The target is a polyketide cyclase from Pseudomonadota, possibly a single domain of the full protein. Its binding site spans a helical face, neighboring strands and the N-terminal loop, mixing aromatic and charged side chains. The binder is a 126-residue nanobody.

Target sequence: MSFMADDCVFEANAGPDVSGTVFRGRDEVRRGFMRAWQAFPDARWSDARHFISGDRGCSEWIFSGTGVDGKIIEVAGCDLFRFQGDKIAVKNSFRKHRS

Starting nanobody: QVQLQESGGGLVQAGGSLRLSCAASGNVDDILLTGWYRQAPGKERELVASINILGNTDYADSVKGRFTISRDNAKNTVYLQMNSLKPEDTAVYYCAAVGVFSFPPSLDRPSDVAYWGQGTQVTVSS

A model of the two together, with the target as the first chain:
């Protein structure tokens, strides 16, 4: 079973636009995930919980890591999904901000 | 759409070494994180090592300093070098991976794993 549509969209938890940085298509989406590990080489998404309702879904998790700049992060977050059939059309990511 | 094939298992005396290989085929660009699980008789599967697409590694405490995970991108192959083997390392070793859009990209639990190999037996005799 394929998890991605060819025109899939990843809306990152941060970026210049109202939806964050937006990555479109398989190759850009892969680069979006690489950004997390480029910033936090030891990044982990732990303690995940999931639910699905119709063509929508959610994963809740704890994001943690140590940045290349020495910054330590540990925050709750989630992904909201929109499905198109059995494929993910949109992955919309959020994280808590600790200030 | 990703297949993982392990090799390199076998019988070895305590203190010896083995190198396991996990060759990936199919949509290999979908892989974000690859690791090795092991399952000893009567025990649950446990993650022993992982490597992400940027080469960052993590290890279970029980194998730190003895096992090394590495990757050859040209061959789409991940290796587990196992040194100073002990009888308690005896297990079936499984290659495991998660891909793009795994929820989340984690190997922390067997249920999070998107792709499994069929396993290779490692037996360490005393």
């Amino acid at each position: 079973m394929s998890f991605m549509a060819d025109d899939c969209v990843f809306e990152a938890n941060a970026g210049p636009d109202v939806s964050g940085t937006v990555f479109r298509g398989r190759d850009e989406v892969r680069r979006g995930f690489m950004r997390a590990w480029q910033a936090f080489p030891d990044a982990r998404w732990s303690d995940a919980r999931h639910f699905i309702s119709g063509d929508r879904g959610c994963s809740e998790w704890i994001f943690s890591g140590t940045g290349v700049d020495g910054k330590i992060i540990e925050v709750a977050g989630c992904d909201l999904f929109r499905f198109q059939g059995d494929k993910i059309a949109v992955k919309n990511s959020f994280r808590k901000h600790r200030s | 759409q990703v297949q993982l094939q392990e090799s390199g298992g076998g019988l070895v005396q305590a203190g010896g070494s083995l190198r396991l290989s996990c060759a990936a085929s199919g949509n290999v660009d979908d892989i974000l994180l690859t690791g090795w699980y092991r399952q000893a008789p009567g025990k649950e599967r446990e993650l022993v090592a992982s490597i992400n697409i940027l080469g960052n590694t993590d290890y279970a405490d029980s194998v730190k300093g003895r096992f090394t995970i590495s990757r050859d991108n040209a061959k789409n192959t991940v290796y587990l070098q196992m040194n100073s083997l002990k009888p308690e390392d005896t297990a079936v070793y499984y290659c495991a991976a998660v891909g793009v859009f795994s929820f989340p990209p984690s190997l922390d639990r067997p249920s999070d794993v998107a792709y499994w190999g069929q396993g290779t037996q490692v037996t360490v005799s005393s």

All structures and outcomes here are a structural model's predictions, plausible but untested by experiment. Numbering is sequential along each chain, not by an antibody scheme. Every mutation is in the nanobody, and each variant is built on and compared with the incumbent, the best design so far.

## Variant 1: Asp108Phe

Asp108, in CDR3, forms a salt bridge with target Arg44. With Asp108Phe, the design ranks worse. The phenylalanine finds no stable partner, and although binder Asp58 takes up the arginine, this apparently does not compensate for losing the original charge pair.

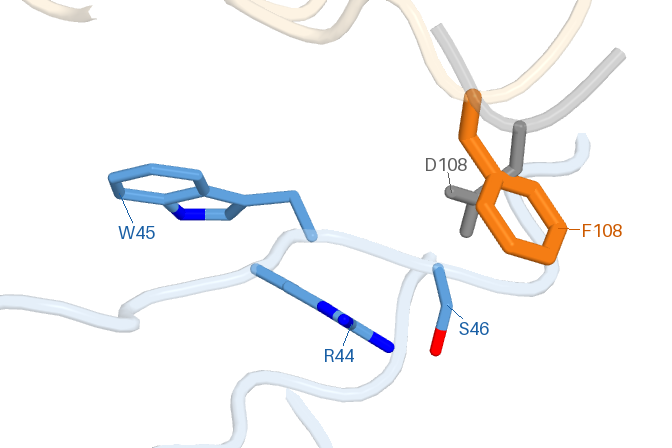
Asp108Phe near target Arg44, Trp45 and Ser46, with the old side chain gray, the new one orange and target residues blue. These views use one predicted model apiece and draw its polar contacts as dashes; a bond that most other predictions lack is treated as absent in the text.

## Variant 2: Leu32Gln

Leu32Gln changes a CDR1 residue lying against target Phe33 and Trp37. Predicted affinity is essentially unchanged, and the incumbent stays. Glutamine still touches both rings and adds a hydrogen bond to Trp37, which may offset the cost of placing a polar group there.

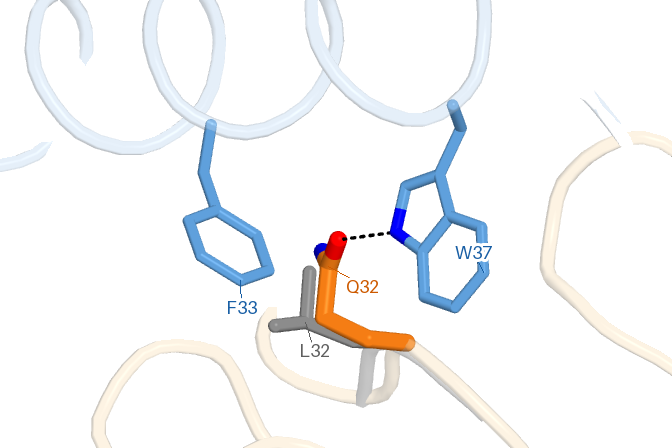
Leu32Gln beside target Phe33 and Trp37.

## Variant 3: Ile53Leu, Asn56Asp

In CDR2, Ile53 rests on target Met34 and Trp37, and Asn56 on Pro41. Combining Ile53Leu with Asn56Asp gives a design that ranks far worse. Leu53 keeps Met34 but loses Trp37, while Asp56 stays on Pro41. Poorer packing against the tryptophan could be responsible, as could a new negative charge near target Asp42.

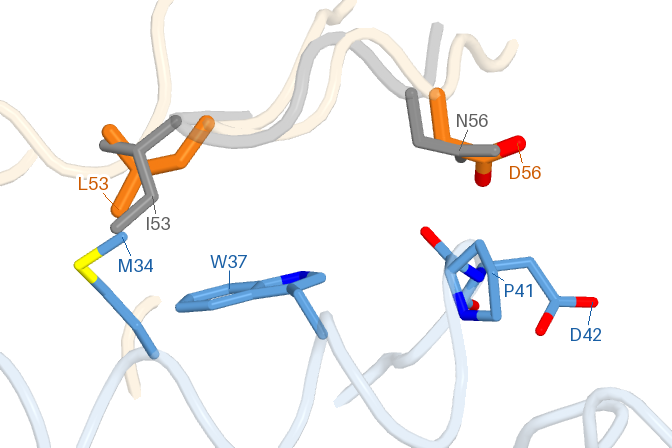
Asn56Asp and Ile53Leu with target Met34, Trp37, Pro41 and Asp42.

## Variant 4: Asp58Leu, Val100Leu

Asp58Leu replaces a CDR2 residue with no regular target contact, and Val100Leu lengthens a CDR3 side chain touching target Met4 and Phe33. Predicted affinity increases, and this variant becomes the incumbent. Leu58 only grazes Arg44, while Leu100 lies against Arg30 and Phe33. The longer side chain may cover the helix better, though the two mutations cannot be credited separately.

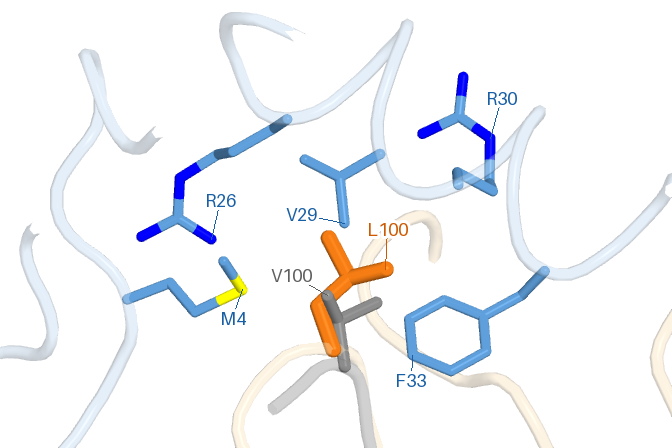
Val100Leu among target Met4, Arg26, Val29, Arg30 and Phe33.

## Variant 5: Leu54Ile

Leu54, in CDR2, contacts target Met34, Trp37 and Gln38. Its isomer, introduced by Leu54Ile, ranks better and is carried forward. Ile54 trades Met34 for Pro41, and the hydrogen bond to the Pro41 backbone passes from binder Asn56 to Asn52. Branching closer to the backbone probably suits the surface at this end of the helix.

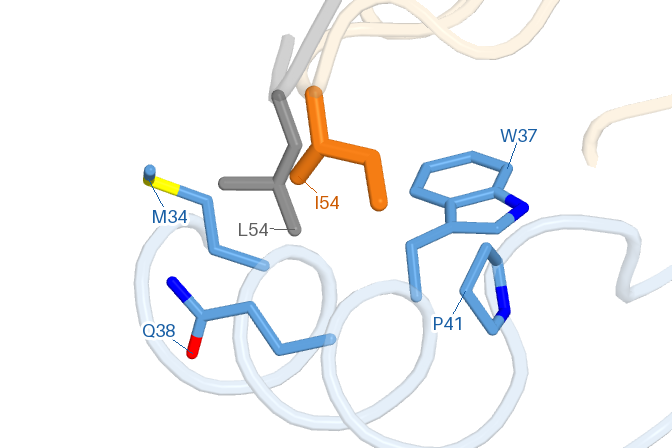
Leu54Ile with target Met34, Trp37, Gln38 and Pro41.

## Variant 6: Asn56Val, Pro105Arg, Tyr115Lys

This variant combines Asn56Val, against target Pro41, with Pro105Arg, against Phe33 and Trp45, and Tyr115Lys, which starts without a lasting contact. Predicted affinity is much lower. Val56 keeps Pro41 and Lys115 remains free. Arg105 forms a salt bridge with Asp79, but leaves Phe33 and approaches the like-charged Lys91, while binder Pro104 loses Trp61. A long, charged residue plausibly disrupts this aromatic region.

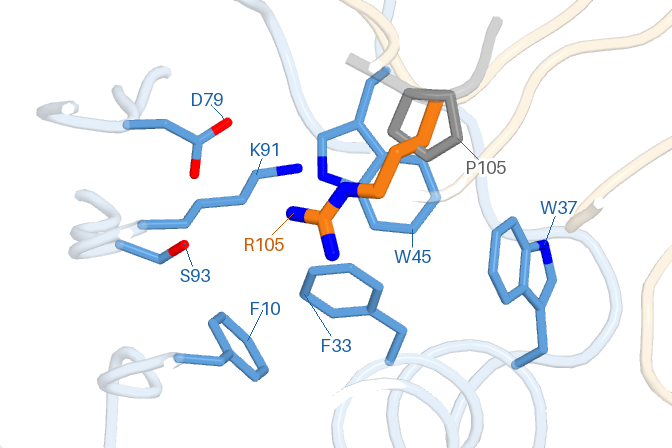
Pro105Arg among target Phe10, Phe33, Trp37, Trp45, Asp79, Lys91 and Ser93.

## Variant 7: Val98Ser, Phe103Asp, Ala114Asp

Phe103Asp replaces a CDR3 ring lying on target Phe81 and Ile88. It comes with Val98Ser and Ala114Asp, at positions that do not consistently reach the target. The design ranks better and becomes the incumbent.

Asp103 forms a salt bridge with Lys91, a hydrogen bond to Ser59 and a backbone hydrogen bond to His50. It also sits against Phe81 and the like-charged Asp79. Ser98 makes no contact, and Asp114 just brushes Met1. The new polar bonds probably outweigh the repulsion, although Phe103Asp is never tested alone.

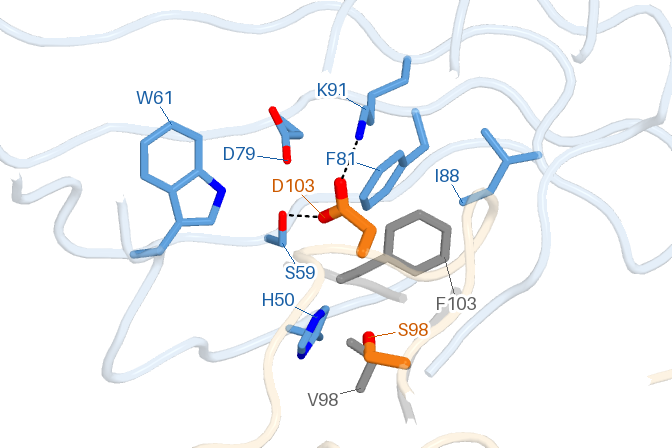
Phe103Asp and Val98Ser with target His50, Ser59, Trp61, Asp79, Phe81, Ile88 and Lys91.

## Variant 8: Pro105Leu

Pro105Leu alone now alters the proline that meets target Phe33 and Trp45. Predicted affinity decreases. Leucine keeps both rings and adds Trp37, but binder Pro104 again loses Trp61. Since both a charged and a hydrophobic replacement have this effect, Pro105 probably shapes the loop so that its neighbor can pack.

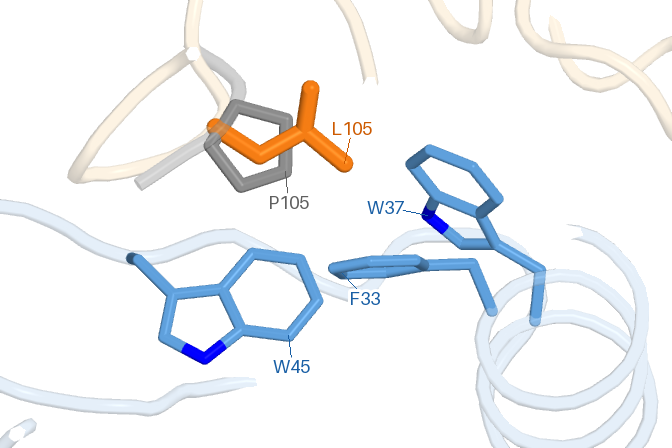
Pro105Leu beside target Phe33, Trp37 and Trp45.

## Variant 9: Ile54Pro, Tyr115Asn

Ile54 covers target Trp37, Gln38 and Pro41, whereas Tyr115 only skims Phe3. With Ile54Pro and Tyr115Asn, the design ranks worse. Pro54 touches Met34 and Trp37 but gives up Gln38 and Pro41, and Asn115 is out of contact. Reduced coverage of the helix end is a likely contributor.

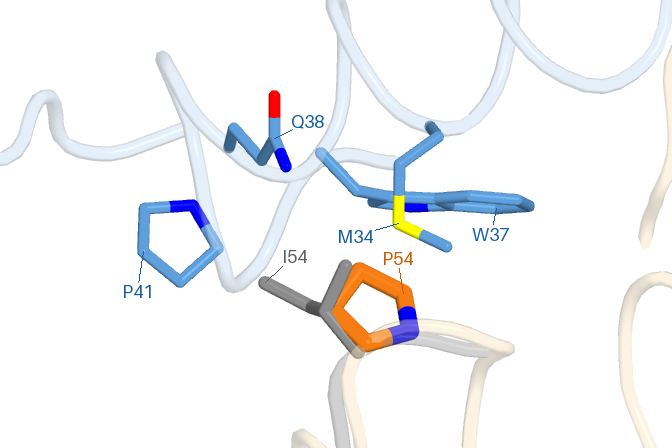
Ile54Pro with target Met34, Trp37, Gln38 and Pro41.

## Variant 10: Asp103Thr, Pro104Leu, Arg109Pro

Asp103Thr alters the partner of target Lys91, Ser59 and His50. Pro104Leu changes the residue against Trp45, Ala48 and Trp61, and Arg109Pro replaces one that hydrogen-bonds to the Ala48 backbone. Predicted affinity decreases sharply. Leu104 retains its neighbors and adds His50, but Pro109 loses contact, and Thr103 is left with Phe81 and a backbone hydrogen bond to Lys91. Losing the salt bridge and the other polar anchors together may explain the drop.

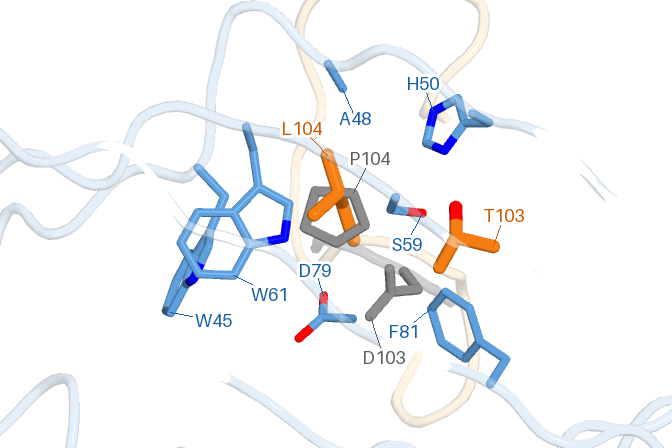
Asp103Thr and Pro104Leu with target Trp45, Ala48, His50, Ser59, Trp61, Asp79 and Phe81.

## Variant 11: Asn52Tyr, Phe101Asn, Pro105Phe

Asn52 touches target Trp37 and hydrogen-bonds to the Pro41 backbone, Phe101 lies on Phe3 and Met4, and Pro105 meets Phe33 and Trp45. Asn52Tyr, Phe101Asn and Pro105Phe together rank far worse. The nanobody adopts a different pose, with Tyr52 on Phe3 and Ile88, Asn101 grazing Met34, and Phe105 on Met4 and Phe33. The original arrangement presumably cannot accommodate this set of changes.

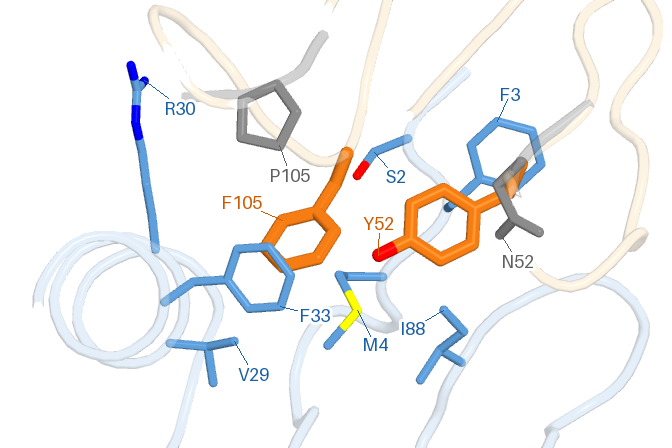
Pro105Phe and Asn52Tyr, with the old binder superimposed on the variant's pose, near target Ser2, Phe3, Met4, Val29, Arg30, Phe33 and Ile88.

## Variant 12: Ile53Ala, Phe101Pro

Ile53Ala shortens a side chain now touching target Phe33, Met34 and Trp37, and Phe101Pro removes the ring on Phe3 and Met4. Predicted affinity is lower. Ala53 no longer reaches Phe33, and Pro101 loses Met4. Both smaller residues probably bury less hydrophobic surface.

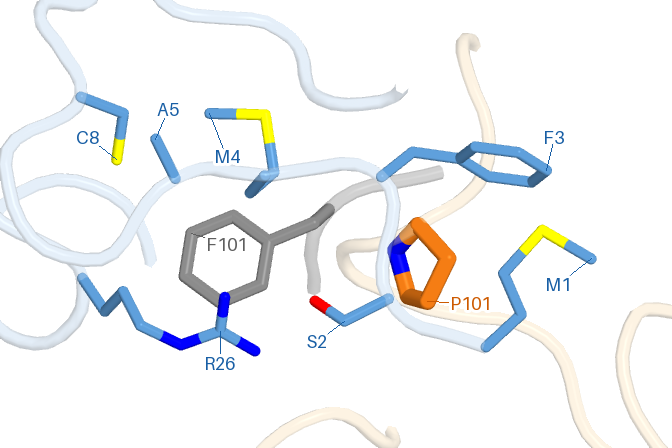
Phe101Pro with target Met1, Ser2, Phe3, Met4, Ala5, Cys8 and Arg26.

## Variant 13: Asn52Leu, Leu100Tyr

Asn52Leu changes the residue engaging target Trp37 and the Pro41 backbone. Leu100Tyr enlarges one now nestled among Arg26, Val29, Arg30 and Phe33. The variant ranks far worse, and the model cannot place it reliably on the target. Leucine cannot make asparagine's side-chain hydrogen bond, and tyrosine may crowd the helix, but neither explanation can be checked without a pose.

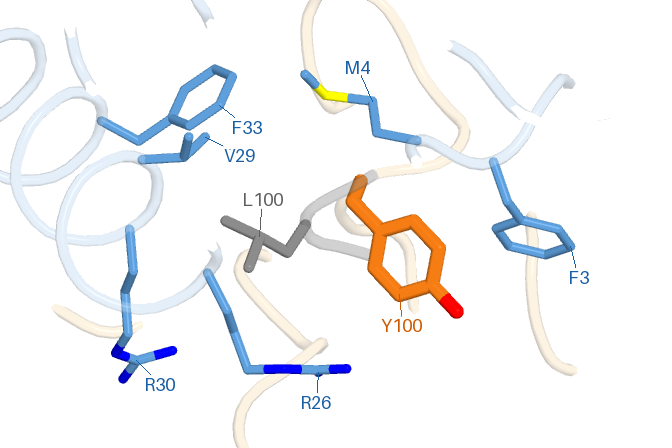
Leu100Tyr, laid onto the incumbent's pose, with target Phe3, Met4, Arg26, Val29, Arg30 and Phe33.

## Variant 14: Ile54Leu, Ser98Thr, Pro104Gly

Ile54Leu restores the original residue beside target Trp37, Gln38 and Pro41. Ser98Thr lies off the interface, and Pro104Gly removes the ring against Trp45, Ala48 and Trp61. Predicted affinity is far lower. Leu54 shifts from Pro41 back to Met34, Thr98 stays free, and Gly104 makes only glancing contacts. Glycine probably costs both packing and loop rigidity, adding to a reversal already predicted to be unfavorable.

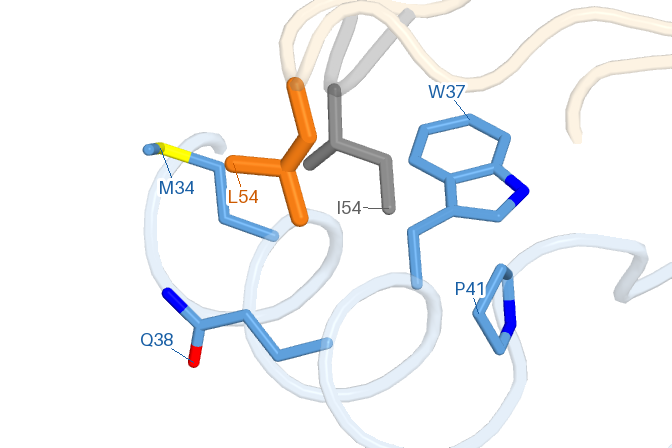
Ile54Leu with target Met34, Trp37, Gln38 and Pro41.

## Variant 15: Ser106Gln, Tyr115Trp

Ser106Gln and Tyr115Trp enlarge CDR3 residues that lightly touch target Trp45 and Phe3, respectively. The pair ranks worse. Gln106 only brushes Trp45 and Ala48, and Trp115 finds no partner. Elsewhere, binder Phe101 leaves Phe3 and Arg109 loses its bond to Ala48, suggesting that the added bulk displaces useful contacts.

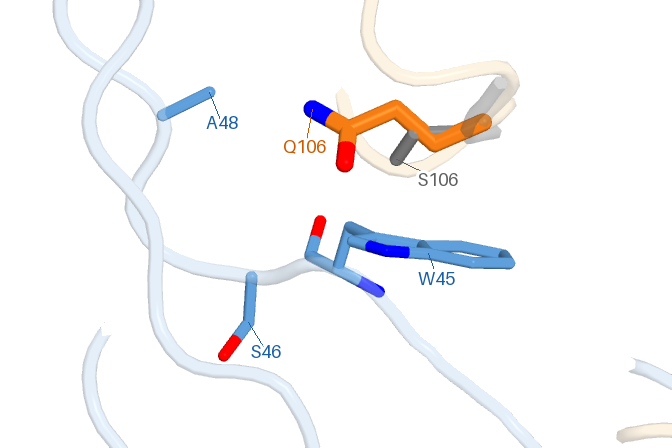
Ser106Gln near target Trp45, Ser46 and Ala48.

## Variant 16: Phe101Trp, Ser106Trp

Phe101Trp enlarges the ring on target Phe3 and Met4, while Ser106Trp introduces another at the edge of Trp45. Predicted affinity decreases greatly. Trp101 keeps only Met4, and Trp106 settles on Ser46. The hydrogen bonds from binder Asp103 to His50 and from Arg109 to Ala48 disappear, as though the large rings push CDR3 away from the strand.

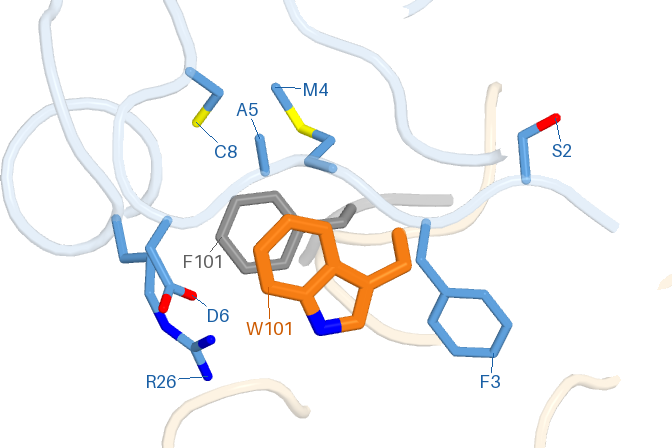
Phe101Trp with target Ser2, Phe3, Met4, Ala5, Asp6, Cys8 and Arg26.

## Variant 17: Ile54Leu, Phe101Val, Ser102Gly

Ile54Leu, beside target Trp37, Gln38 and Pro41, is now combined with Phe101Val, on Phe3 and Met4, and Ser102Gly, in light contact with Ser2 and Lys91. This design ranks worse. Leu54 again loses Pro41, Val101 loses Met4, and Gly102 merely skims the strands. Thinner packing may add to the known predicted cost of Leu54.

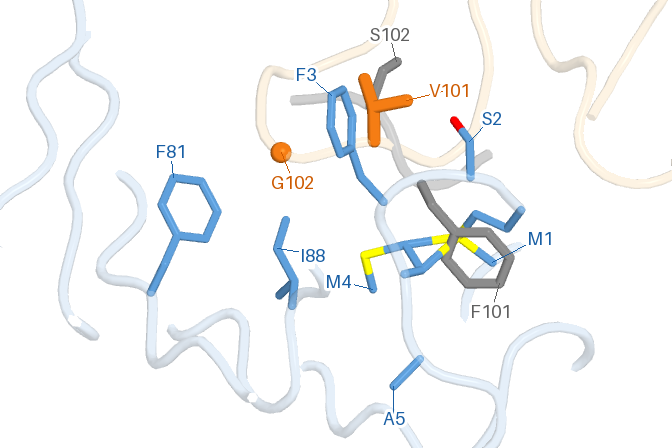
Phe101Val and Ser102Gly with target Met1, Ser2, Phe3, Met4, Ala5, Phe81 and Ile88.

## Variant 18: Asp29Glu, Ile31Phe, Leu32Phe

In CDR1, Asp29 and Ile31 hydrogen-bond through their backbones to target Arg30, and Leu32 lies on Phe33 and Trp37. With Asp29Glu, Ile31Phe and Leu32Phe, predicted affinity is lower. Glu29 and Phe32 preserve their contacts, but Phe31 loses Arg30 and binder Leu33 leaves Trp37. The added rings may distort the loop's fit.

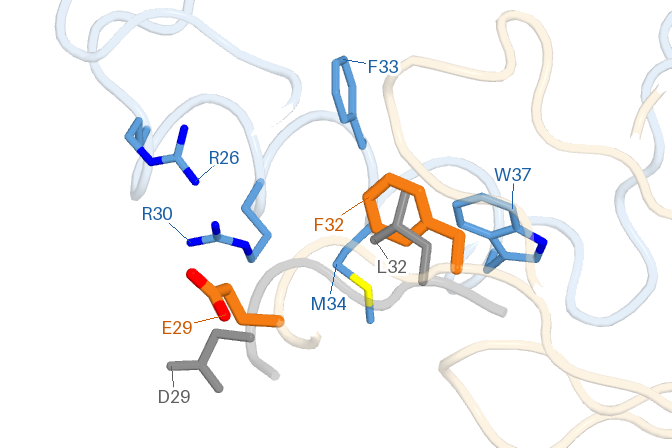
Leu32Phe and Asp29Glu with target Arg26, Arg30, Phe33, Met34 and Trp37.

## What the target favors

The best design is variant 7, which carries Leu54Ile, Asp58Leu, Val98Ser, Val100Leu, Phe103Asp and Ala114Asp. It ranks far better than the start, and its predicted interface is confident.

Final nanobody: QVQLQESGGGLVQAGGSLRLSCAASGNVDDILLTGWYRQAPGKERELVASINIIGNTLYADSVKGRFTISRDNAKNTVYLQMNSLKPEDTAVYYCAASGLFSDPPSLDRPSDVDYWGQGTQVTVSS

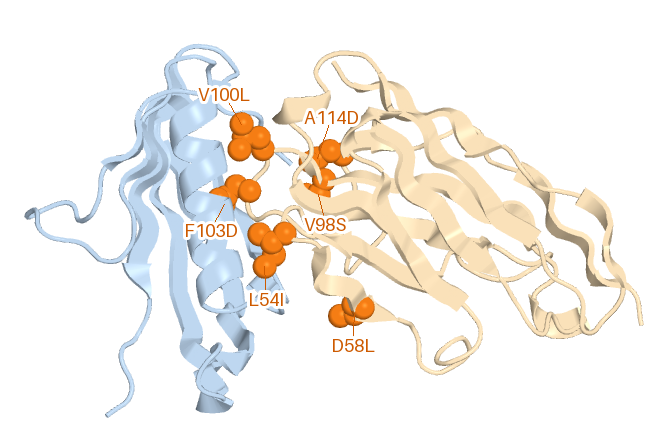
The final complex, with the target pale blue, the binder pale orange and side chains that differ from the start as orange spheres.

The predictions favor medium-sized aliphatic side chains along the target's helix: Ile53 and Ile54 around Trp37, and Leu100 near Phe33. Position 32 accepts leucine or glutamine. Phe101 covers the target's N-terminal Phe3 and Met4, while Pro104 and Pro105 fit against Trp45 and its aromatic neighbors.

Polar partners complete the modelled interface. Binder Asp30, Asp103 and Asp108 pair with target Arg26, Lys91 and Arg44, respectively, and Asn52 and Arg109 bond to the target backbone at Pro41 and Ala48.

The clearest things to avoid, each tested alone, are leucine at 54 or 105 and phenylalanine in place of Asp108. Combined mutations also argue, less directly, against replacing Asn52, Ile53, Phe101 or Pro104 and against adding bulk at 106. Throughout, the predictions favor preserving the shape of CDR3 over gaining a contact that dislodges its neighbors.